A nanobody against an archaeal SprT-like domain-containing protein

The starting design is a 113-residue nanobody that rests all three of its CDR loops on an archaeal SprT-like domain-containing protein. All structures and binding effects described here come from computation, not from experiment.

Target sequence: MVSTIDYDKYLAKKAASLIRENFQERGVTNLLVVKWGGKWARKLGHIKPLKNNKNSDVEFGSIIEINSLLKDIEVPEYVLDYVLMHELTHYFQGFGSNHERKAKHPHRGGLVDKEIERLGWAEIMKNSEKWLKQNWPKILEKNGKSIYVKPRKFKRKKIKLIKLFDWF

Starting nanobody sequence: QVQLVESGGGLVQPGRSLRLSCAASGYTFAFYSMAWYRQAPGKQRELVASIDIYGSTDYADSVKGRFTISRDNGKNTVYLQMNSLKPEDTAVYYCNVPRGDYWGQGTQVTVSS

Computed backbone of the complex, before any changes:
Amino acid sequence: MVSTIDYDKYLAKKAASLIRENFQERGVTNLLVVKWGGKWARKLGHIKPLKNNKNSDVEFGSIIEINSLLKDIEVPEYVLDYVLMHELTHYFQGFGSNHERKAKHPHRGGLVDKEIERLGWAEIMKNSEKWLKQNWPKILEKNGKSIYVKPRKFKRKKIKLIKLFDWF
Amino acid sequence: QVQLVESGGGLVQPGRSLRLSCAASGYTFAFYSMAWYRQAPGKQRELVASIDIYGSTDYADSVKGRFTISRDNGKNTVYLQMNSLKPEDTAVYYCNVPRGDYWGQGTQVTVSS
């Protein structure tokens, strides 16, 4: 019997393992939900406050949503692991969570990348970014999507492909 | 097409050993975690063992110390070494790629006098 309802359970179990292995002493201090999100052309994941009734409230919870195109069997698990580590690092740096905020802006000063490197994930990050650069357009095309912004009027639109590394 | 083909099941006496193999094709084997599940008659399918892409393993409490999962990325094969078999280990054993929800057809293991 196949349990297809377990996709979010699979993701949550993977996140729990990553937390245990890499963030052991920091603790999850609110309700942290990790689930598959939409099929996004330019975003691999995000973290935001979890709603409580009418309002978002980081003291109540946080939600990490991961691009569901990353379910594709052609996407290596280390890419999924990297995306999860990126969002978990945001969580423990206080962005979209109830942890102490470590910076004014989530990506200023390379704090996420530096922490990922400190945790020993530099090679996986490098390989993941390389794989994504080489293969993400094929994943999008398979799903009827495109990363091209239609740069019909301005020569500066060609710069948009360089922005692929702003996945988060 | 992802294909998973289990082999090595059979009928054995309690206390004996079996080694299951799962040959994988249709994807880059080294990029994915692999798992063994089992399902006994009238019971829900349960995780037996898993091995990730980094070589880290996990086991159900009922098989810890008796079963060993391993993989050979050069042969695109995952193994389950089952020692000290008990009648309660009787089940159909399934190979699985958890991320993609891919399953083999299963191999029967029967532990009986």

Residues are numbered sequentially along each chain, not by an antibody scheme. The site centers on a target loop, Asp72 to Pro76, and the neighboring helices. In the nanobody's CDR1, Phe31 lies against target Pro76 and Tyr78, Tyr32 hydrogen-bonds to the loop's backbone, and Ser33 hydrogen-bonds to target Glu77. In CDR2, Ile53 meets target Glu77 and Tyr78, while Tyr54 reaches target Asp81 and Ile124. In CDR3, Pro98 and Arg99 rest on target Tyr10, Arg99 also bonds to the loop's backbone, and Tyr102 touches target Ile73.

Each round makes swaps in the nanobody and compares the result with the parent, the best design up to that point.

Round 1 swaps Ile53 to Gln and Tyr102 to Ile, for a large predicted loss. In the parent, these residues cover target Glu77 and Tyr78, and target Ile73, respectively. Glutamine puts a polar amide where a hydrocarbon sat, and isoleucine lacks tyrosine's reach. The variant cannot be placed reliably on the target, so its contacts are unknown and neither swap can be singled out.

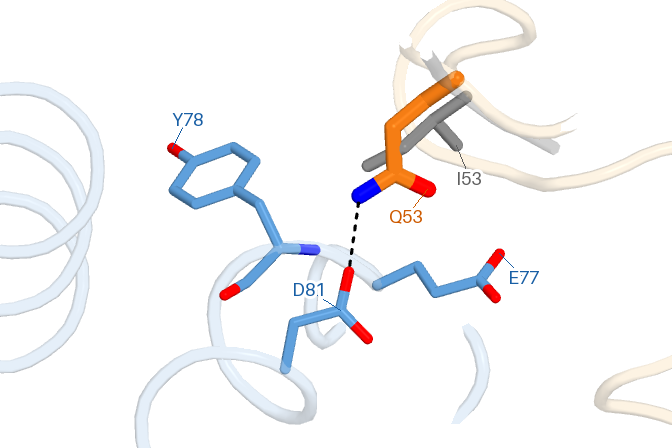
Ile53 to Gln beside target Glu77, Tyr78 and Asp81, with the old side chain gray, the new one orange and target residues blue. Only one of the repeated predictions is pictured each time, with dashes for its possible hydrogen bonds; the text counts only contacts that most of the models share.

Round 2 pairs Ile53 to Tyr with Tyr54 to Trp, and the predicted effect is strongly negative. Both CDR2 side chains grow, which may crowd the target helix carrying Glu77, Tyr78 and Asp81. Tryptophan also lacks the hydroxyl that tyrosine offers Asp81. No dependable complex emerges to confirm either idea.

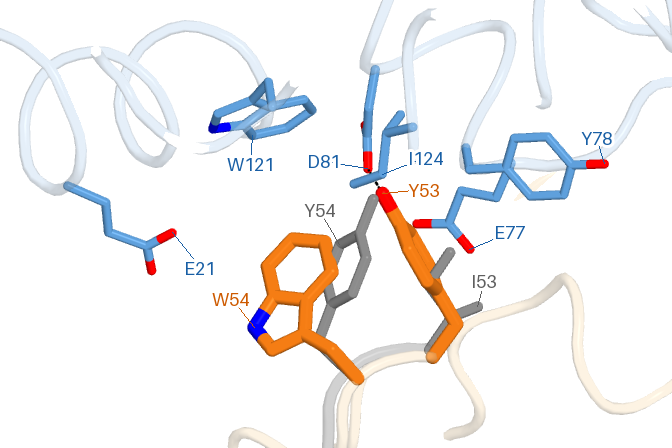
Ile53 to Tyr and Tyr54 to Trp, with target Glu77, Tyr78, Asp81, Trp121 and Ile124.

In round 3, Phe31 to Ile together with Pro98 to Arg is predicted to be harmful. The first removes a ring from target Pro76 and Tyr78. The second replaces a rigid residue on target Tyr10 with a long, charged one, which could loosen CDR3. The binding geometry is uncertain, leaving the cause open.

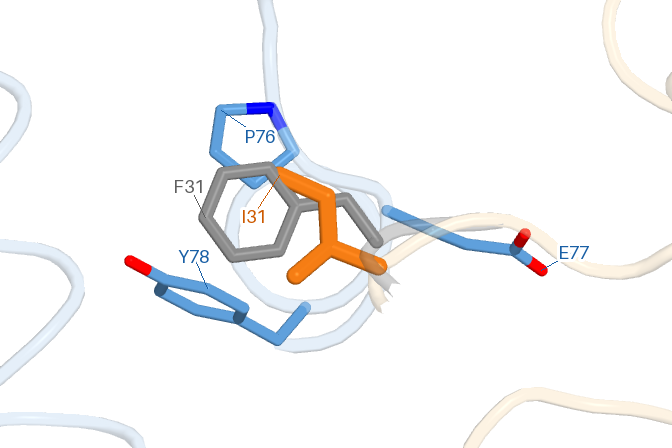
Phe31 to Ile near target Pro76, Glu77 and Tyr78.

Round 4 brings Ile53 to Phe and Tyr102 to Phe, and a large predicted loss follows. Again the model settles on no clear arrangement. Position 102 loses only a hydroxyl and keeps the ring that could touch target Ile73, so suspicion falls more on position 53, where a ring may fit poorly against target Glu77 and Tyr78.

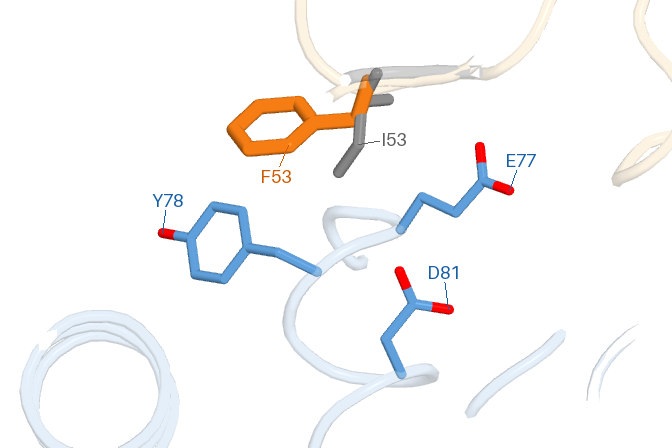
Ile53 to Phe beside target Glu77, Tyr78 and Asp81.

Round 5 combines Phe31 to Arg with Tyr54 to Phe and is predicted to be very harmful. Arginine brings charge to a spot that lay against target Pro76 and Tyr78, and phenylalanine has no side-chain donor for target Asp81. Either could matter, but the complex is too uncertain to tell.

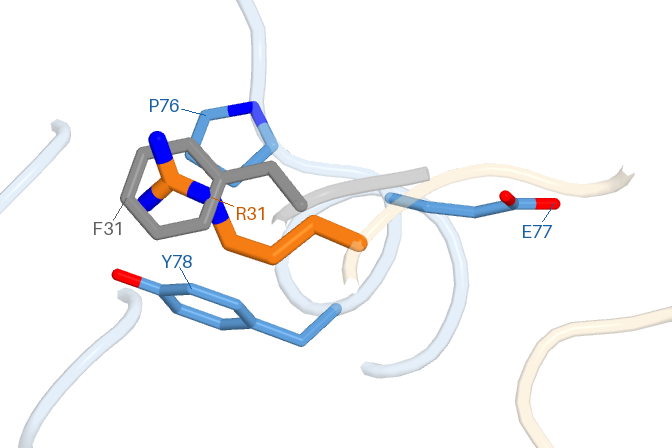
Phe31 to Arg near target Pro76, Glu77 and Tyr78.

For round 6, Ser33 to Lys and Tyr102 to Met, the predicted effect is sharply negative. Lysine might seem a natural partner for target Glu77, but serine already bonds to it at close range, and a long side chain may not fit. Methionine meanwhile replaces the ring on target Ile73. No trustworthy placement results, and the starting design remains the parent.

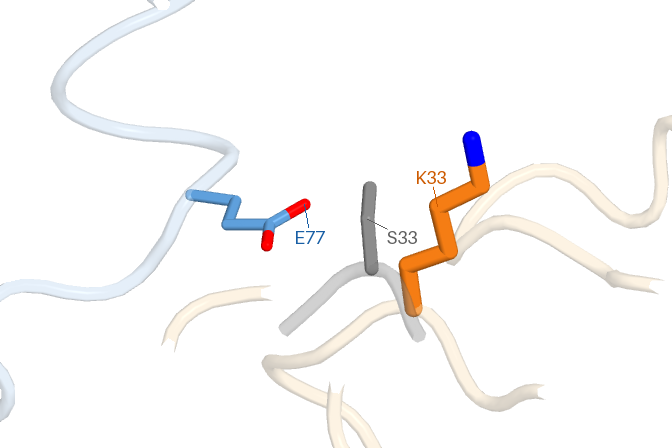
Ser33 to Lys next to target Glu77.

Round 7 swaps Phe31 to Ile and Tyr32 to His, giving a predicted gain. Ile31 no longer reaches target Tyr78 but keeps the contact with Pro76 and the backbone-to-backbone hydrogen bond with Glu77. His32 still rests on target Ile73 and bonds to its backbone, though Tyr32's bonds to Glu74 and Val75 are gone. Elsewhere, the nanobody's Val2 meets target Ile73, and its Asp101 forms a backbone hydrogen bond to target Tyr7.

The swapped residues themselves lose contacts, so the gain may come from smaller side chains letting the nanobody settle differently. Ile31 also appeared in round 3, which suggests that Arg98 was the liability there, unless Ile31 needs His32 beside it. Both swaps are carried forward in the new parent.

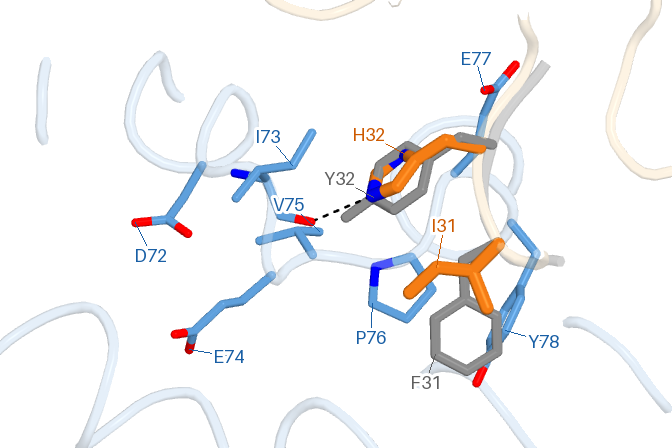
Tyr32 to His and Phe31 to Ile along target residues Asp72 to Tyr78.

Round 8, Tyr54 to Gly with Asp58 to Ser, produces a large predicted loss. Glycine removes the side chain that bonds to target Asp81 and makes CDR2 more flexible. Asp58 only grazed target Lys13, so position 54 is the likelier cause, although the variant has no reliable bound structure to check.

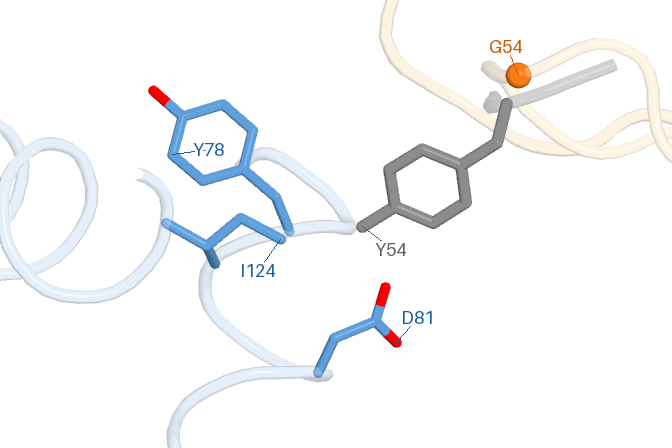
Tyr54 to Gly near target Tyr78, Asp81 and Ile124, with the variant laid onto the parent's pose.

In round 9, Ala30 to Gly and Gly100 to Ile are together predicted to be helpful. Position 30, in CDR1, makes no lasting contact before or after. Gly100 only brushed target Ile5 and Tyr7, whereas Ile100 lies against target Ile73, which the nanobody's Val2 and Tyr102 now leave. The nanobody's Asp101 trades its bond to target Tyr7 for a backbone bond to Ser3 and contact with Ile5, and its Trp103 reaches target Met1. Pairing two hydrophobic isoleucines is a plausible source of the gain, but an indirect effect of Gly30 cannot be excluded. This variant becomes the parent.

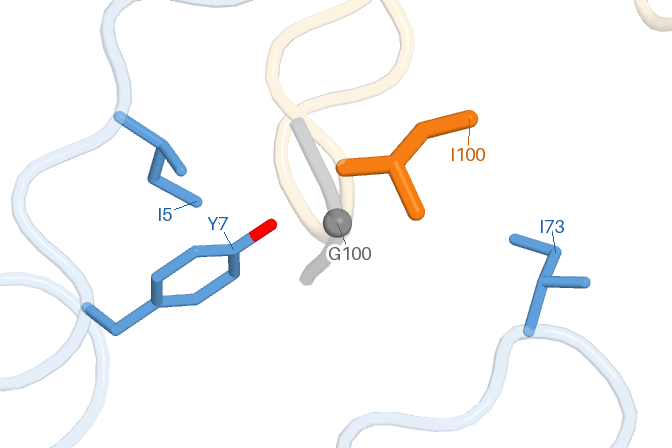
Gly100 to Ile with target Ile5, Tyr7 and Ile73.

Round 10 introduces Ser33 to Leu and Asp101 to Leu, and the predicted effect is negative. Leu33 touches target Glu77 without serine's hydrogen bonds. Leu101 leaves target Ser3 and Ile5 for Tyr7, and the nanobody's Trp103 loses target Met1. The nanobody's Arg99 gains a salt bridge to target Glu77 and contact with Trp36, and its Asp58 gains a salt bridge to target Lys13. These additions apparently do not make up for what is lost.

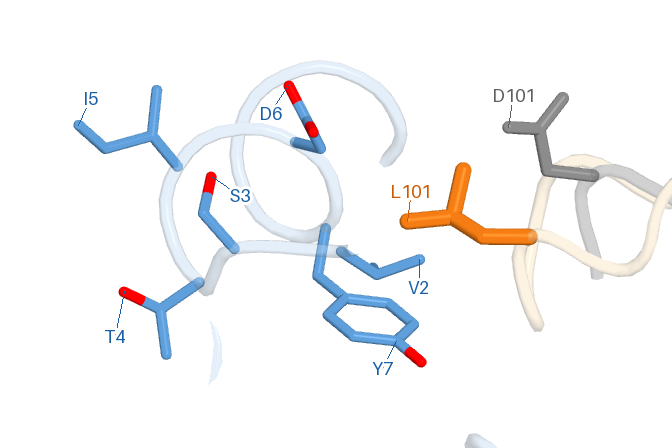
Asp101 to Leu beside target residues Val2 to Tyr7.

Round 11 swaps Ile53 to Arg and Tyr102 to Thr, at a large predicted loss and with no credible complex. Tyr102 has no stable target contact in this parent, which points toward position 53. Arginine's charge could complement target Glu77, but as with glutamine, tyrosine and phenylalanine, a longer side chain may not fit where isoleucine does.

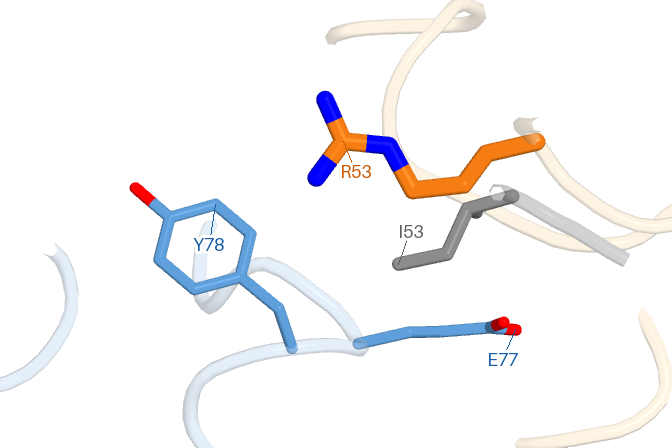
Ile53 to Arg beside target Glu77 and Tyr78.

Round 12, Ile31 to Thr with Tyr54 to Trp, is predicted to be harmful. Thr31 keeps both the contact with target Pro76 and the backbone bond to Glu77, though it is less hydrophobic. Trp54 still touches target Ile124 but makes no hydrogen bond to Asp81, the most visible candidate for the loss.

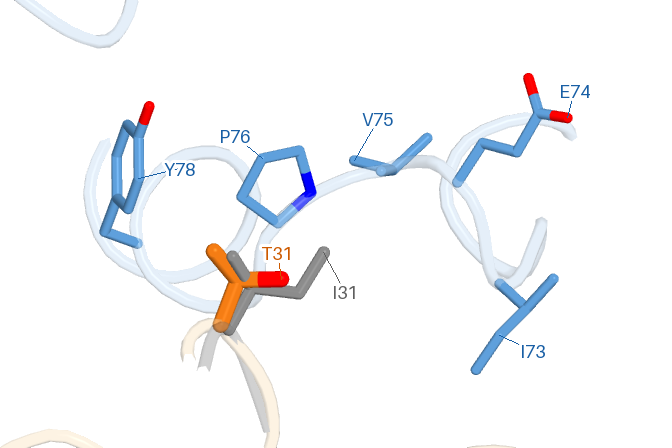
Ile31 to Thr with target Ile73, Glu74, Val75, Pro76 and Tyr78.

In round 13, Ser33 to Val and Asp101 to Pro give a predicted loss. Like leucine, Val33 touches target Glu77 without hydrogen bonding. Pro101, which has no backbone NH to donate, gives up target Ser3 and Ile5 and finds no replacement. The nanobody's Arg99 and Asp58 gain the same contacts as in round 10, and Trp103 again leaves target Met1. Here too, new salt bridges seem insufficient.

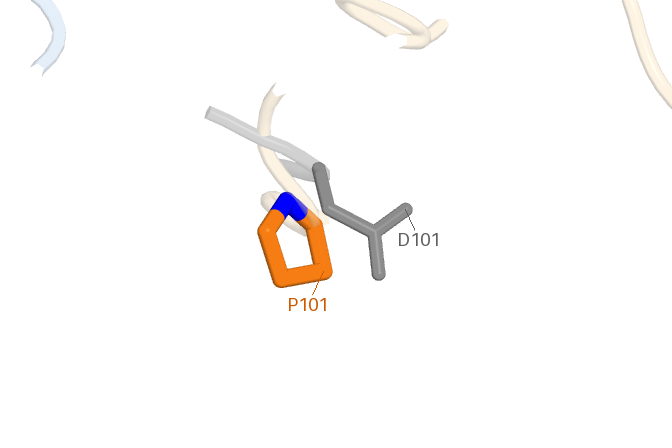
Asp101 to Pro, with the parent laid onto the variant's pose and no target residue close enough to draw.

Round 14 joins Tyr54 to Arg with Asp101 to Leu, and the predicted effect is strongly negative. Despite its favorable charge, Arg54 does not pair with target Asp81 and only skims Ile124. Leu101 exchanges target Ser3 and Ile5 for Asp6 and Tyr7. The nanobody's Ile53 also slips off target Glu77, and Trp103 off Met1. Leu101 accompanied a smaller loss in round 10, so the weakened CDR2 contacts probably contribute.

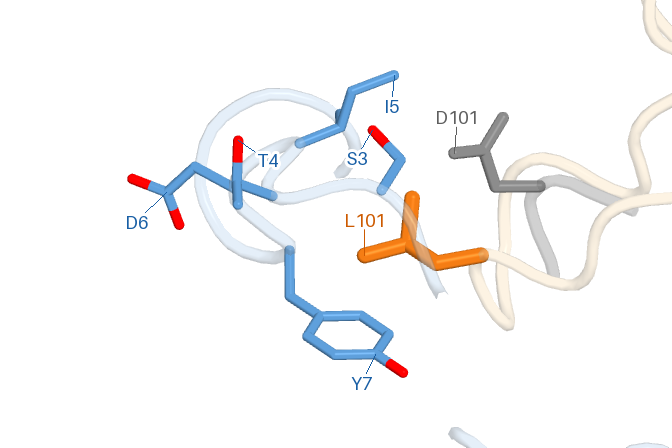
Asp101 to Leu along target residues Ser3 to Tyr7.

Round 15 swaps Ile31 to Thr and Tyr54 to Phe and is predicted to be very harmful. Thr31 again preserves its contacts, but Phe54 holds neither target Asp81 nor Ile124. The nanobody's Ile53 loses target Glu77, and Trp103 loses Met1. This variant differs from that of round 12 only at position 54, so phenylalanine fares worse than tryptophan in this setting. Tyrosine's hydroxyl may be what holds its ring in place.

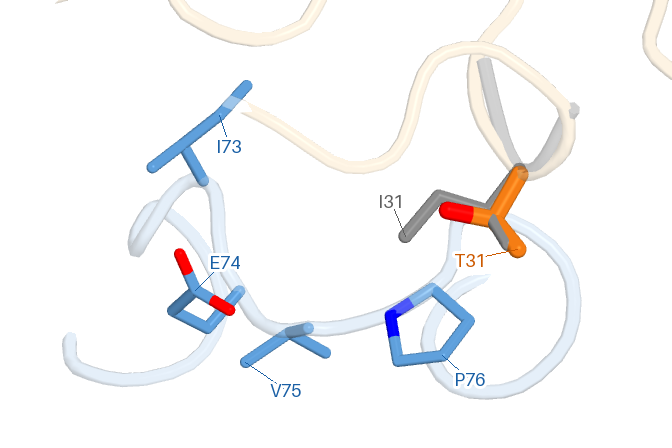
Ile31 to Thr beside target Ile73, Glu74, Val75 and Pro76.

Round 16 makes Ser33 to Asn and Asp101 to Phe, for a predicted gain. Asn33 gives up serine's hydrogen bonds to target Glu77, but stays against it and bonds to target Tyr10 instead. Phe101 leaves target Ser3 and Ile5 and spreads over Val2, Asp6, Tyr7 and Tyr10. The nanobody's Arg99 adds a bond to the backbone of target Lys71 and a salt bridge to Glu77, while Trp103 loses target Met1.

That salt bridge also appeared in rounds 10 and 13, so it cannot explain the gain alone. The difference plausibly lies in keeping a hydrogen bond at position 33 and covering more surface with a ring at 101, though the two effects are not separated. Both swaps are kept.

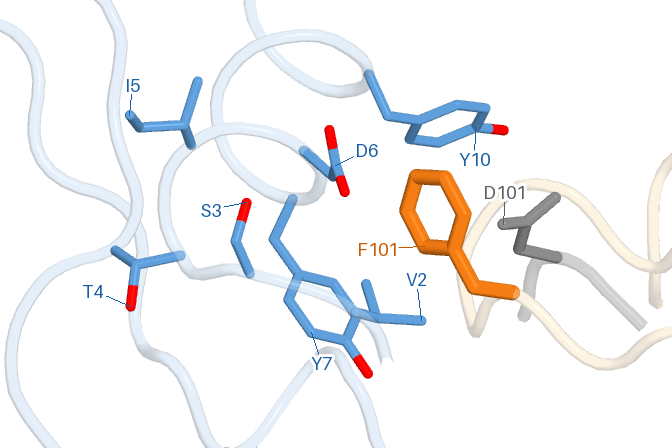
Asp101 to Phe with target residues Val2 to Tyr7 and Tyr10.

The round 16 variant is the best design overall, with a large predicted gain over the start and a confidently modelled interface. It carries Ala30 to Gly, Phe31 to Ile, Tyr32 to His, Ser33 to Asn, Gly100 to Ile and Asp101 to Phe.

Final nanobody sequence: QVQLVESGGGLVQPGRSLRLSCAASGYTFGIHNMAWYRQAPGKQRELVASIDIYGSTDYADSVKGRFTISRDNGKNTVYLQMNSLKPEDTAVYYCNVPRIFYWGQGTQVTVSS

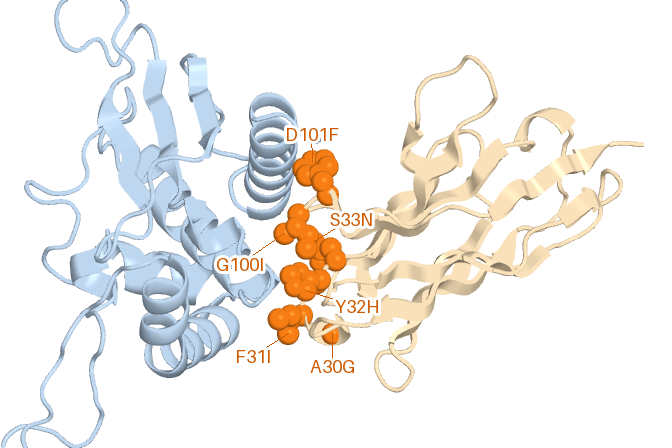
The whole final complex, with the target pale blue, the nanobody pale orange and side chains that differ from the start as orange spheres.

The predictions favor a binder that hydrogen-bonds to the backbone of the target loop and covers the nonpolar surfaces around it. The nanobody's Arg99 is central, bonding to the backbone of target Leu70, Lys71, Asp72 and Val75 and pairing with Glu77. Its Tyr27, His32 and Ile100 surround target Ile73, and Ile31 rests on target Pro76 while bonding to the Glu77 backbone. Near target Tyr7 and Tyr10, the favored combination is an aromatic ring at 101, proline at 98 and a small hydrogen-bonding residue at 33. In CDR2, it is a compact isoleucine at 53 against target Glu77 and Tyr78, and a tyrosine at 54 that spans target Asp81 and Ile124.

Because every swap came in a pair, the cautions are inferences. The predictions disfavor longer or bulkier residues at 53, replacing Tyr54, purely nonpolar residues at 33, and adding lysine or arginine merely because an acidic target residue is nearby.